Side-chain choices for a minibinder against an eL8-family protein

A protein surface that mixes hydrophobic side chains, exposed backbone and charges of both signs poses a chemical problem: a partner must cover the greasy parts while compensating polar groups for the water they lose. Here that surface belongs to a ribosomal protein eL8/eL30/eS12/Gadd45 domain-containing protein from Bacillota. All structures and binding outcomes below are computed, not measured.

Target sequence: MSLDEIRNCNSKVIGTKQVKKAITKGLTKKVYIASDAEPHIINSLVETCKAHQTNYEMVEKMELLGSACGIDVGSATVALLYD

Starting minibinder, 94 residues: DDDAEILLLLTRALILKAKQALFIAMLSKKDYEETFRITVRTKSGREETFDYTVKVGIVNGRWTAILYDDEGKPDVQFVAKPGFKKRALYNLLQ

In silico complex, binder last:
Amino acid sequence: MSLDEIRNCNSKVIGTKQVKKAITKGLTKKVYIASDAEPHIINSLVETCKAHQTNYEMVEKMELLGSACGIDVGSATVALLYD
Amino acid sequence: DDDAEILLLLTRALILKAKQALFIAMLSKKDYEETFRITVRTKSGREETFDYTVKVGIVNGRWTAILYDDEGKPDVQFVAKPGFKKRALYNLLQ
């Protein structure tokens, strides 16, 4: 499942600008975006992923992403980088 | 690669700051706002500085931290998970 892929990755980036930079630098394997995040954040990330043909997946809740990342907060996005 | 290292270092710093801001707001039971600067340095010695404003409040019944970049755009969003305050207190007392 997609959440296991997050748990098994050692190189994770959060934040809209940081994820966009990773995408434009060609560092990004996949992006996950929480559907309950702020709409501006969602729209910006989806637009960037589509523009660069970057694989992305929607996840229902920020809490799921945070738990998969092993952090004590829910997160709006996470990008998995190539190792 | 310094670019990847900068992004990874910044990610860790943003998570830490957001947790601190959430903890302060939740302890005080008041909205919290702070403007701050993060400096990260790679192993090669490359140094970069990032300016943010964190605002913490209750959104849809959850303590939520939104970090705004230097242009005022929402950049990072976190929510406190159940038990966050209790776990944060435990870590503080270590």

Each candidate makes one change to the parent, the best binder design so far.

1. Binder Thr11, in the first helix, rests against target Val13 and Ile14 and hydrogen-bonds to the latter's backbone. Does Thr11→Val render the binder less effective? Yes, it is predicted to be less effective. Valine keeps the packing but has no hydroxyl, so the lost hydrogen bond is the likely cost.

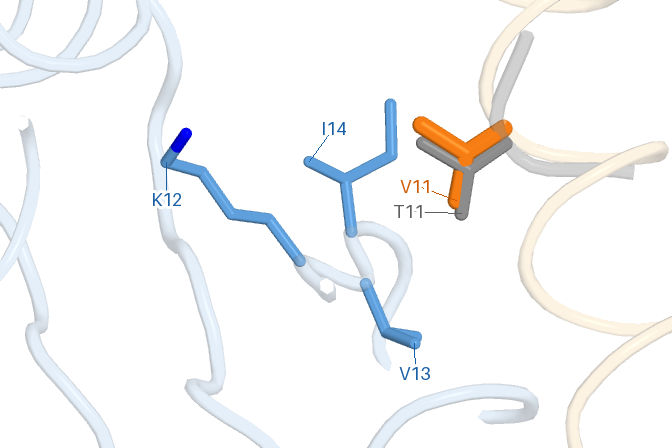
Thr11→Val, with the old side chain gray, the new one orange, and target Lys12, Val13 and Ile14 blue. These views use one predicted model apiece and draw its polar contacts as dashes; a bond that most other predictions lack is treated as absent in the text.

2. Asp1, at the binder's N-terminus, only grazes target Leu27. Would the binder bind better or worse after Asp1→Glu? Neither; predicted binding is similar. Glutamate finds no lasting contact, which suggests that this position contributes little.

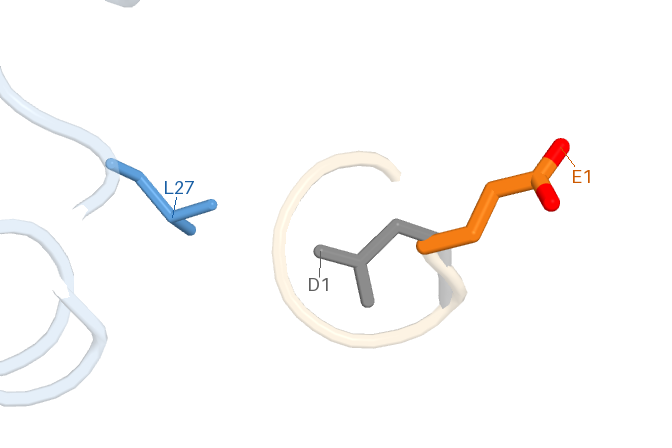
Asp1→Glu, shown with target Leu27.

3. Pro74, in a binder loop, lies against target His40 and Ile41. Does Pro74→Ala make this a better binder? No, it is modelled as much the same. Alanine merely brushes Ile41, and binder Asp70 loses its salt bridge to target Lys17. The ring's packing appears dispensable.

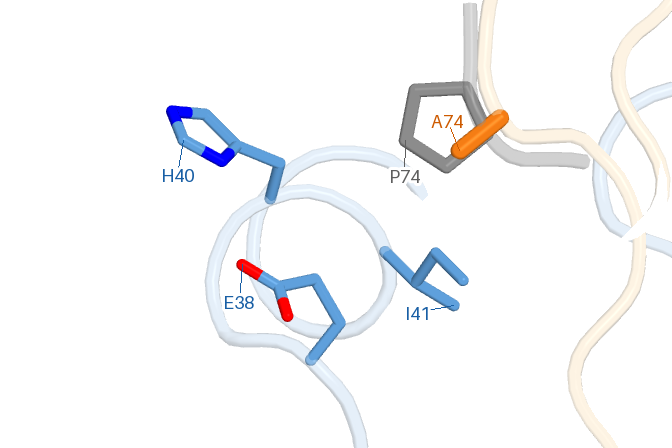
Pro74→Ala, with target Glu38, His40 and Ile41.

4. Binder Val79, on the fourth strand, touches target Met62 and pairs backbones with target Gly74. Would you expect Val79→Tyr to help the binder engage? No, it is expected to hinder engagement. Tyrosine keeps those contacts and adds packing and a hydrogen bond at target Glu63, but binder Gln77 stops packing against target Ala37 and Glu38. The bulky ring may shift the strand.

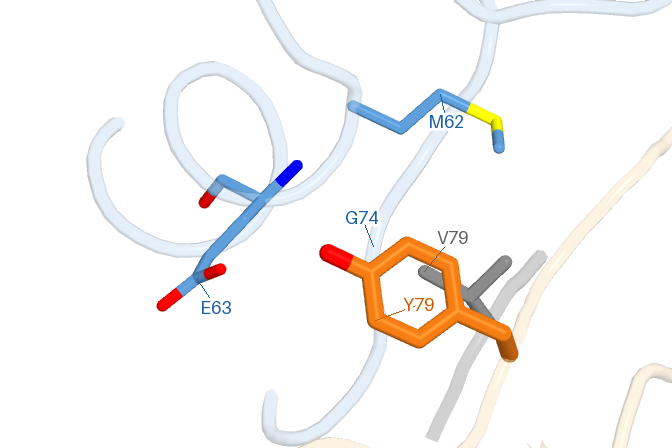
Val79→Tyr, with target Met62, Glu63 and Gly74.

5. On the same strand, binder Gln77 contacts target Ala37, Glu38, Met62 and Ala76, hydrogen-bonding to the backbones of Glu38 and Ala76. Does Gln77→Ile render the binder less effective? No, it is predicted to be about equally effective. Isoleucine makes only glancing contacts and loses those hydrogen bonds, so the contacts do not explain the tolerance.

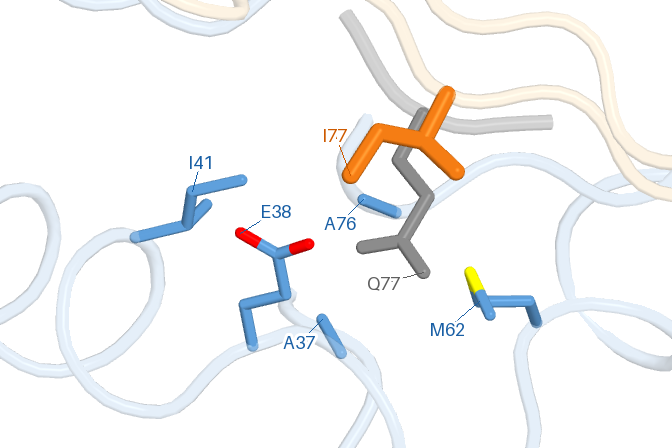
Gln77→Ile, with target Ala37, Glu38, Met62 and Ala76.

6. Binder Val76, also on the fourth strand, leans on target Ile14. Would binding be better or worse after Val76→Ala? Better, by prediction, and this candidate becomes the parent. Alanine just skims target Gly15 and Ile41, while binder Lys19 gains contact with target Val73. A smaller side chain may let the surrounding interface settle more comfortably.

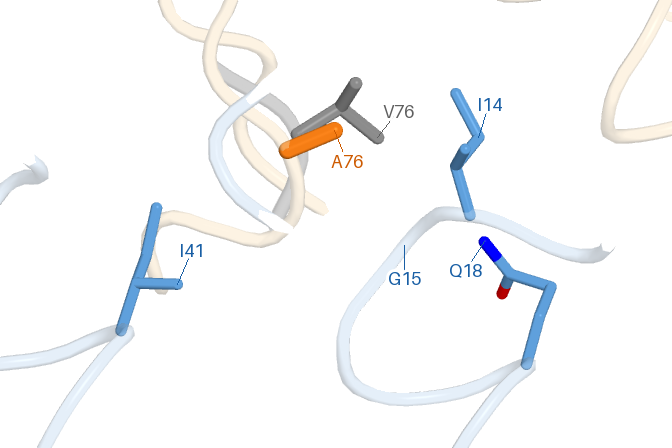
Val76→Ala, with target Ile14, Gly15, Gln18 and Ile41.

7. Binder Ala4, early in the first helix, scarcely reaches target Leu27. Does Ala4→Val make this a better binder? Yes, it is predicted to, and the change is carried forward. Valine now nestles against Leu27, although binder Leu8 loses touch with target Lys12. Covering more hydrophobic surface probably accounts for the gain.

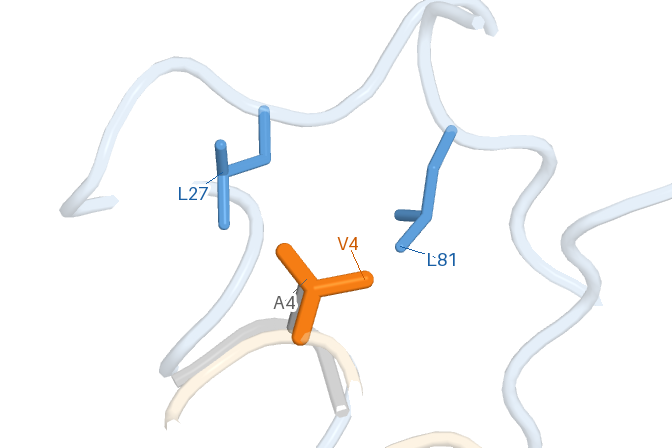
Ala4→Val, with target Leu27 and Leu81.

8. Binder Arg62, on the third strand, forms salt bridges with target Asp36 and Glu63. Would you expect Arg62→Val to help the binder engage? No, modelled engagement seems unaffected. Valine makes no stable contact, while binder Pro82 now meets Glu63. Perhaps the bridges return little more than it costs to strip water from their charges.

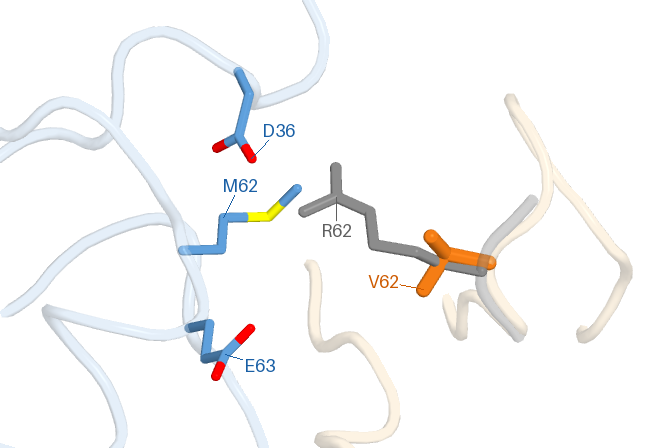
Arg62→Val, with target Asp36, Met62 and Glu63.

9. Asp69, in an acidic binder loop, forms a salt bridge with target Lys17. Does Asp69→Lys render the binder less effective? Yes, computed binding is weaker. The new lysine still touches Lys17, but the bridge is gone, as is the one from binder Glu71. Placing like charges together probably adds repulsion to the loss.

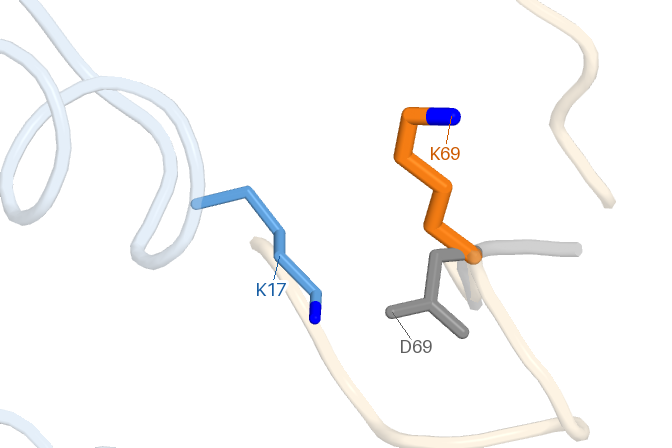
Asp69→Lys, shown with target Lys17.

10. Binder Phe84, in the second helix, covers target Asp72 and Val73. Would the binder bind better or worse after Phe84→Val? Worse, the prediction suggests. Valine has no steady hold on the target, and binder Lys81 loses its packing against target Glu63. The shorter side chain seems unable to span the gap to the target loop.

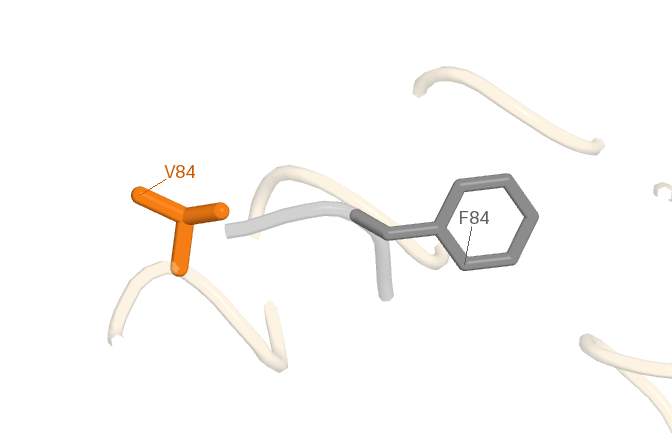
Phe84→Val, with the old binder laid onto the new pose and no target residue close enough to draw.

11. Binder Leu7, in the first helix, sits among target Val13, Gln18 and Ala22. Does Leu7→Met make this a better binder? Yes, predicted binding improves, making this candidate the parent. Methionine keeps those neighbours and reaches target Lys21, which also gains a salt bridge from binder Asp3; meanwhile binder Val4 slips off target Leu27. A flexible, unbranched chain may fit better between the target's strand and helix.

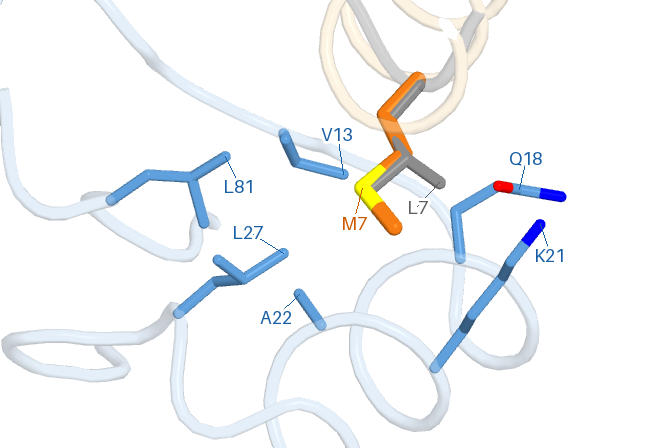
Leu7→Met, with target Val13, Gln18, Lys21 and Ala22.

12. Binder Gln77 still lies against target Ala37, Glu38, Met62 and Ala76. Would you expect Gln77→Met to help the binder engage? No, predicted engagement is about the same. Methionine preserves the packing and the backbone pairing with target Ala76 but loses the hydrogen bond to Glu38. Together with the isoleucine result, this suggests that the side-chain amide is optional.

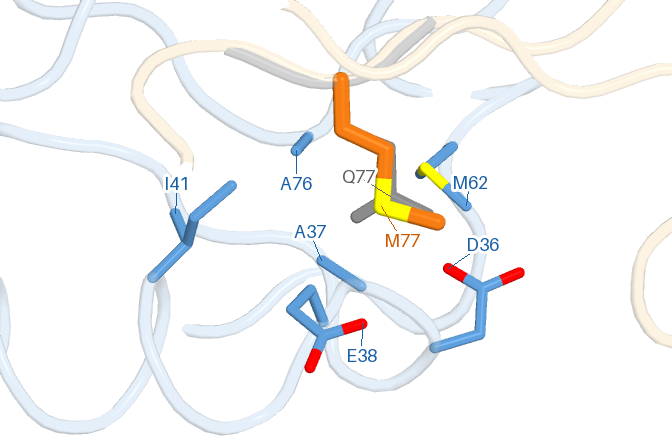
Gln77→Met, with target Ala37, Glu38, Met62 and Ala76.

13. Binder Asp75, on the fourth strand, fits against target Gly15 and Thr16 and hydrogen-bonds to the target backbone at Thr16 and Lys17. Does Asp75→Asn render the binder less effective? No, it is computed to be about as effective. Asparagine retains the hydrogen bonds, so the negative charge appears unnecessary here.

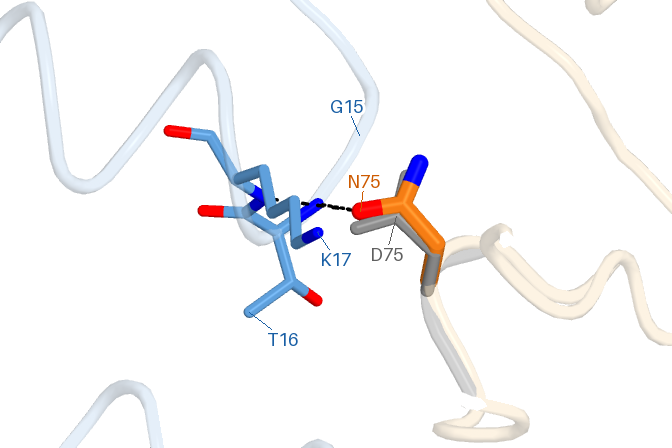
Asp75→Asn, with target Gly15, Thr16 and Lys17.

14. Binder Ala76 lightly touches target Ile14, Gly15 and Ile41. Would binding be better or worse after Ala76→Ile? Worse, according to the prediction. Isoleucine presses against Ile14 and Gly15, but binder Met7, Lys19 and Arg62 lose packing with target Gln18, Val73 and Glu63, respectively. As with valine here, a branched side chain may prop the partners apart.

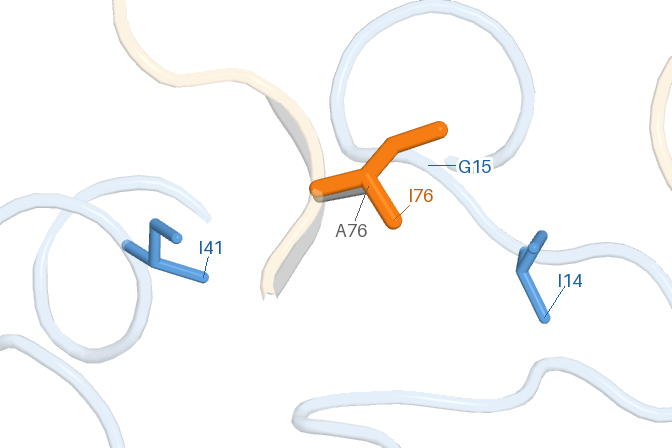
Ala76→Ile, with target Ile14, Gly15 and Ile41.

15. Binder Lys19, in the first helix, forms a salt bridge with target Asp72 and touches target Val73. Does Lys19→Arg make this a better binder? No, predicted binding hardly differs. Arginine keeps both interactions and adds packing against Asp72, so either positive side chain seems to serve.

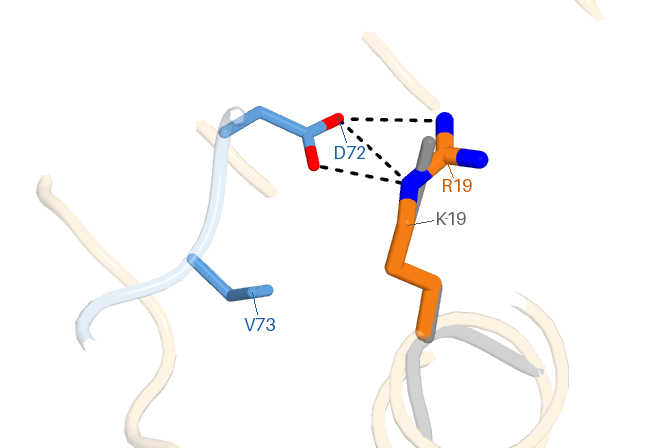
Lys19→Arg, with target Asp72 and Val73.

16. Binder Ile66, on the third strand, makes only faint contact with target Glu38. Would you expect Ile66→Asp to help the binder engage? No, computed engagement seems unaffected. Aspartate makes no persistent contact, and binder Met7 and Gln77 shed some packing without evident cost. The position is probably too peripheral to matter much.

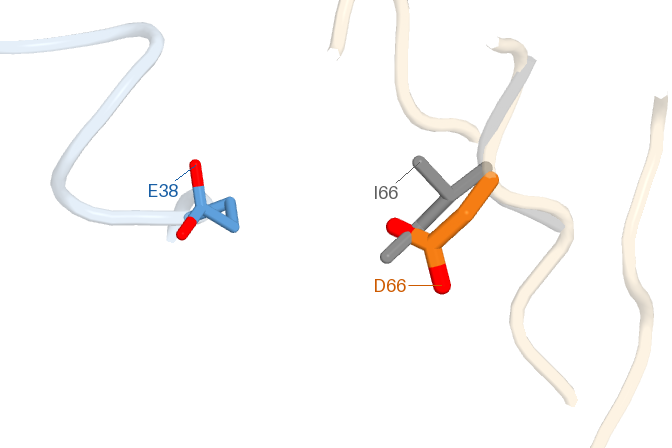
Ile66→Asp, shown with target Glu38.

The best design overall is candidate 11, which combines Val76→Ala, Ala4→Val and Leu7→Met. Its predicted binding is far better than the starting design's, and its interface is modelled with confidence.

Final sequence: DDDVEIMLLLTRALILKAKQALFIAMLSKKDYEETFRITVRTKSGREETFDYTVKVGIVNGRWTAILYDDEGKPDAQFVAKPGFKKRALYNLLQ

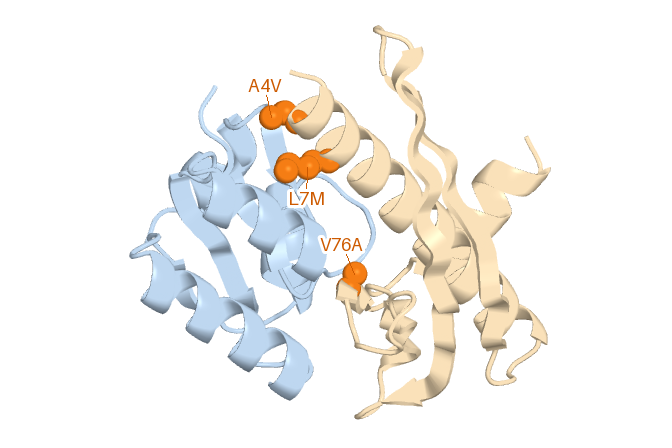
The whole final complex, with the target pale blue, the binder pale orange, and side chains that differ from the start as orange spheres.

The predictions favor a binder that holds this target with a helix and a strand. On the binder helix, they prefer valine at position 4, which ends up against target Leu81, flexible methionine at 7, and threonine at 11, whose hydroxyl meets the target backbone. On the binder strand, positions 75, 77 and 79 pair backbones with the target, while Phe78 covers target Ile14 and Val73. Position 75 accepts aspartate or asparagine, and 77 tolerates glutamine, methionine or isoleucine, but 76 fares best as a small alanine and 79 as a compact valine.

Around this core, the predictions favor an acid at binder position 69, facing target Lys17, and a large hydrophobic side chain at 84, reaching target Val73. Either lysine or arginine suits binder position 19. The changes to avoid are removing the hydroxyl at 11, reversing the charge at 69, shortening 84, and adding bulk at 76 or 79, where extra local contact seems to come at the expense of the wider fit.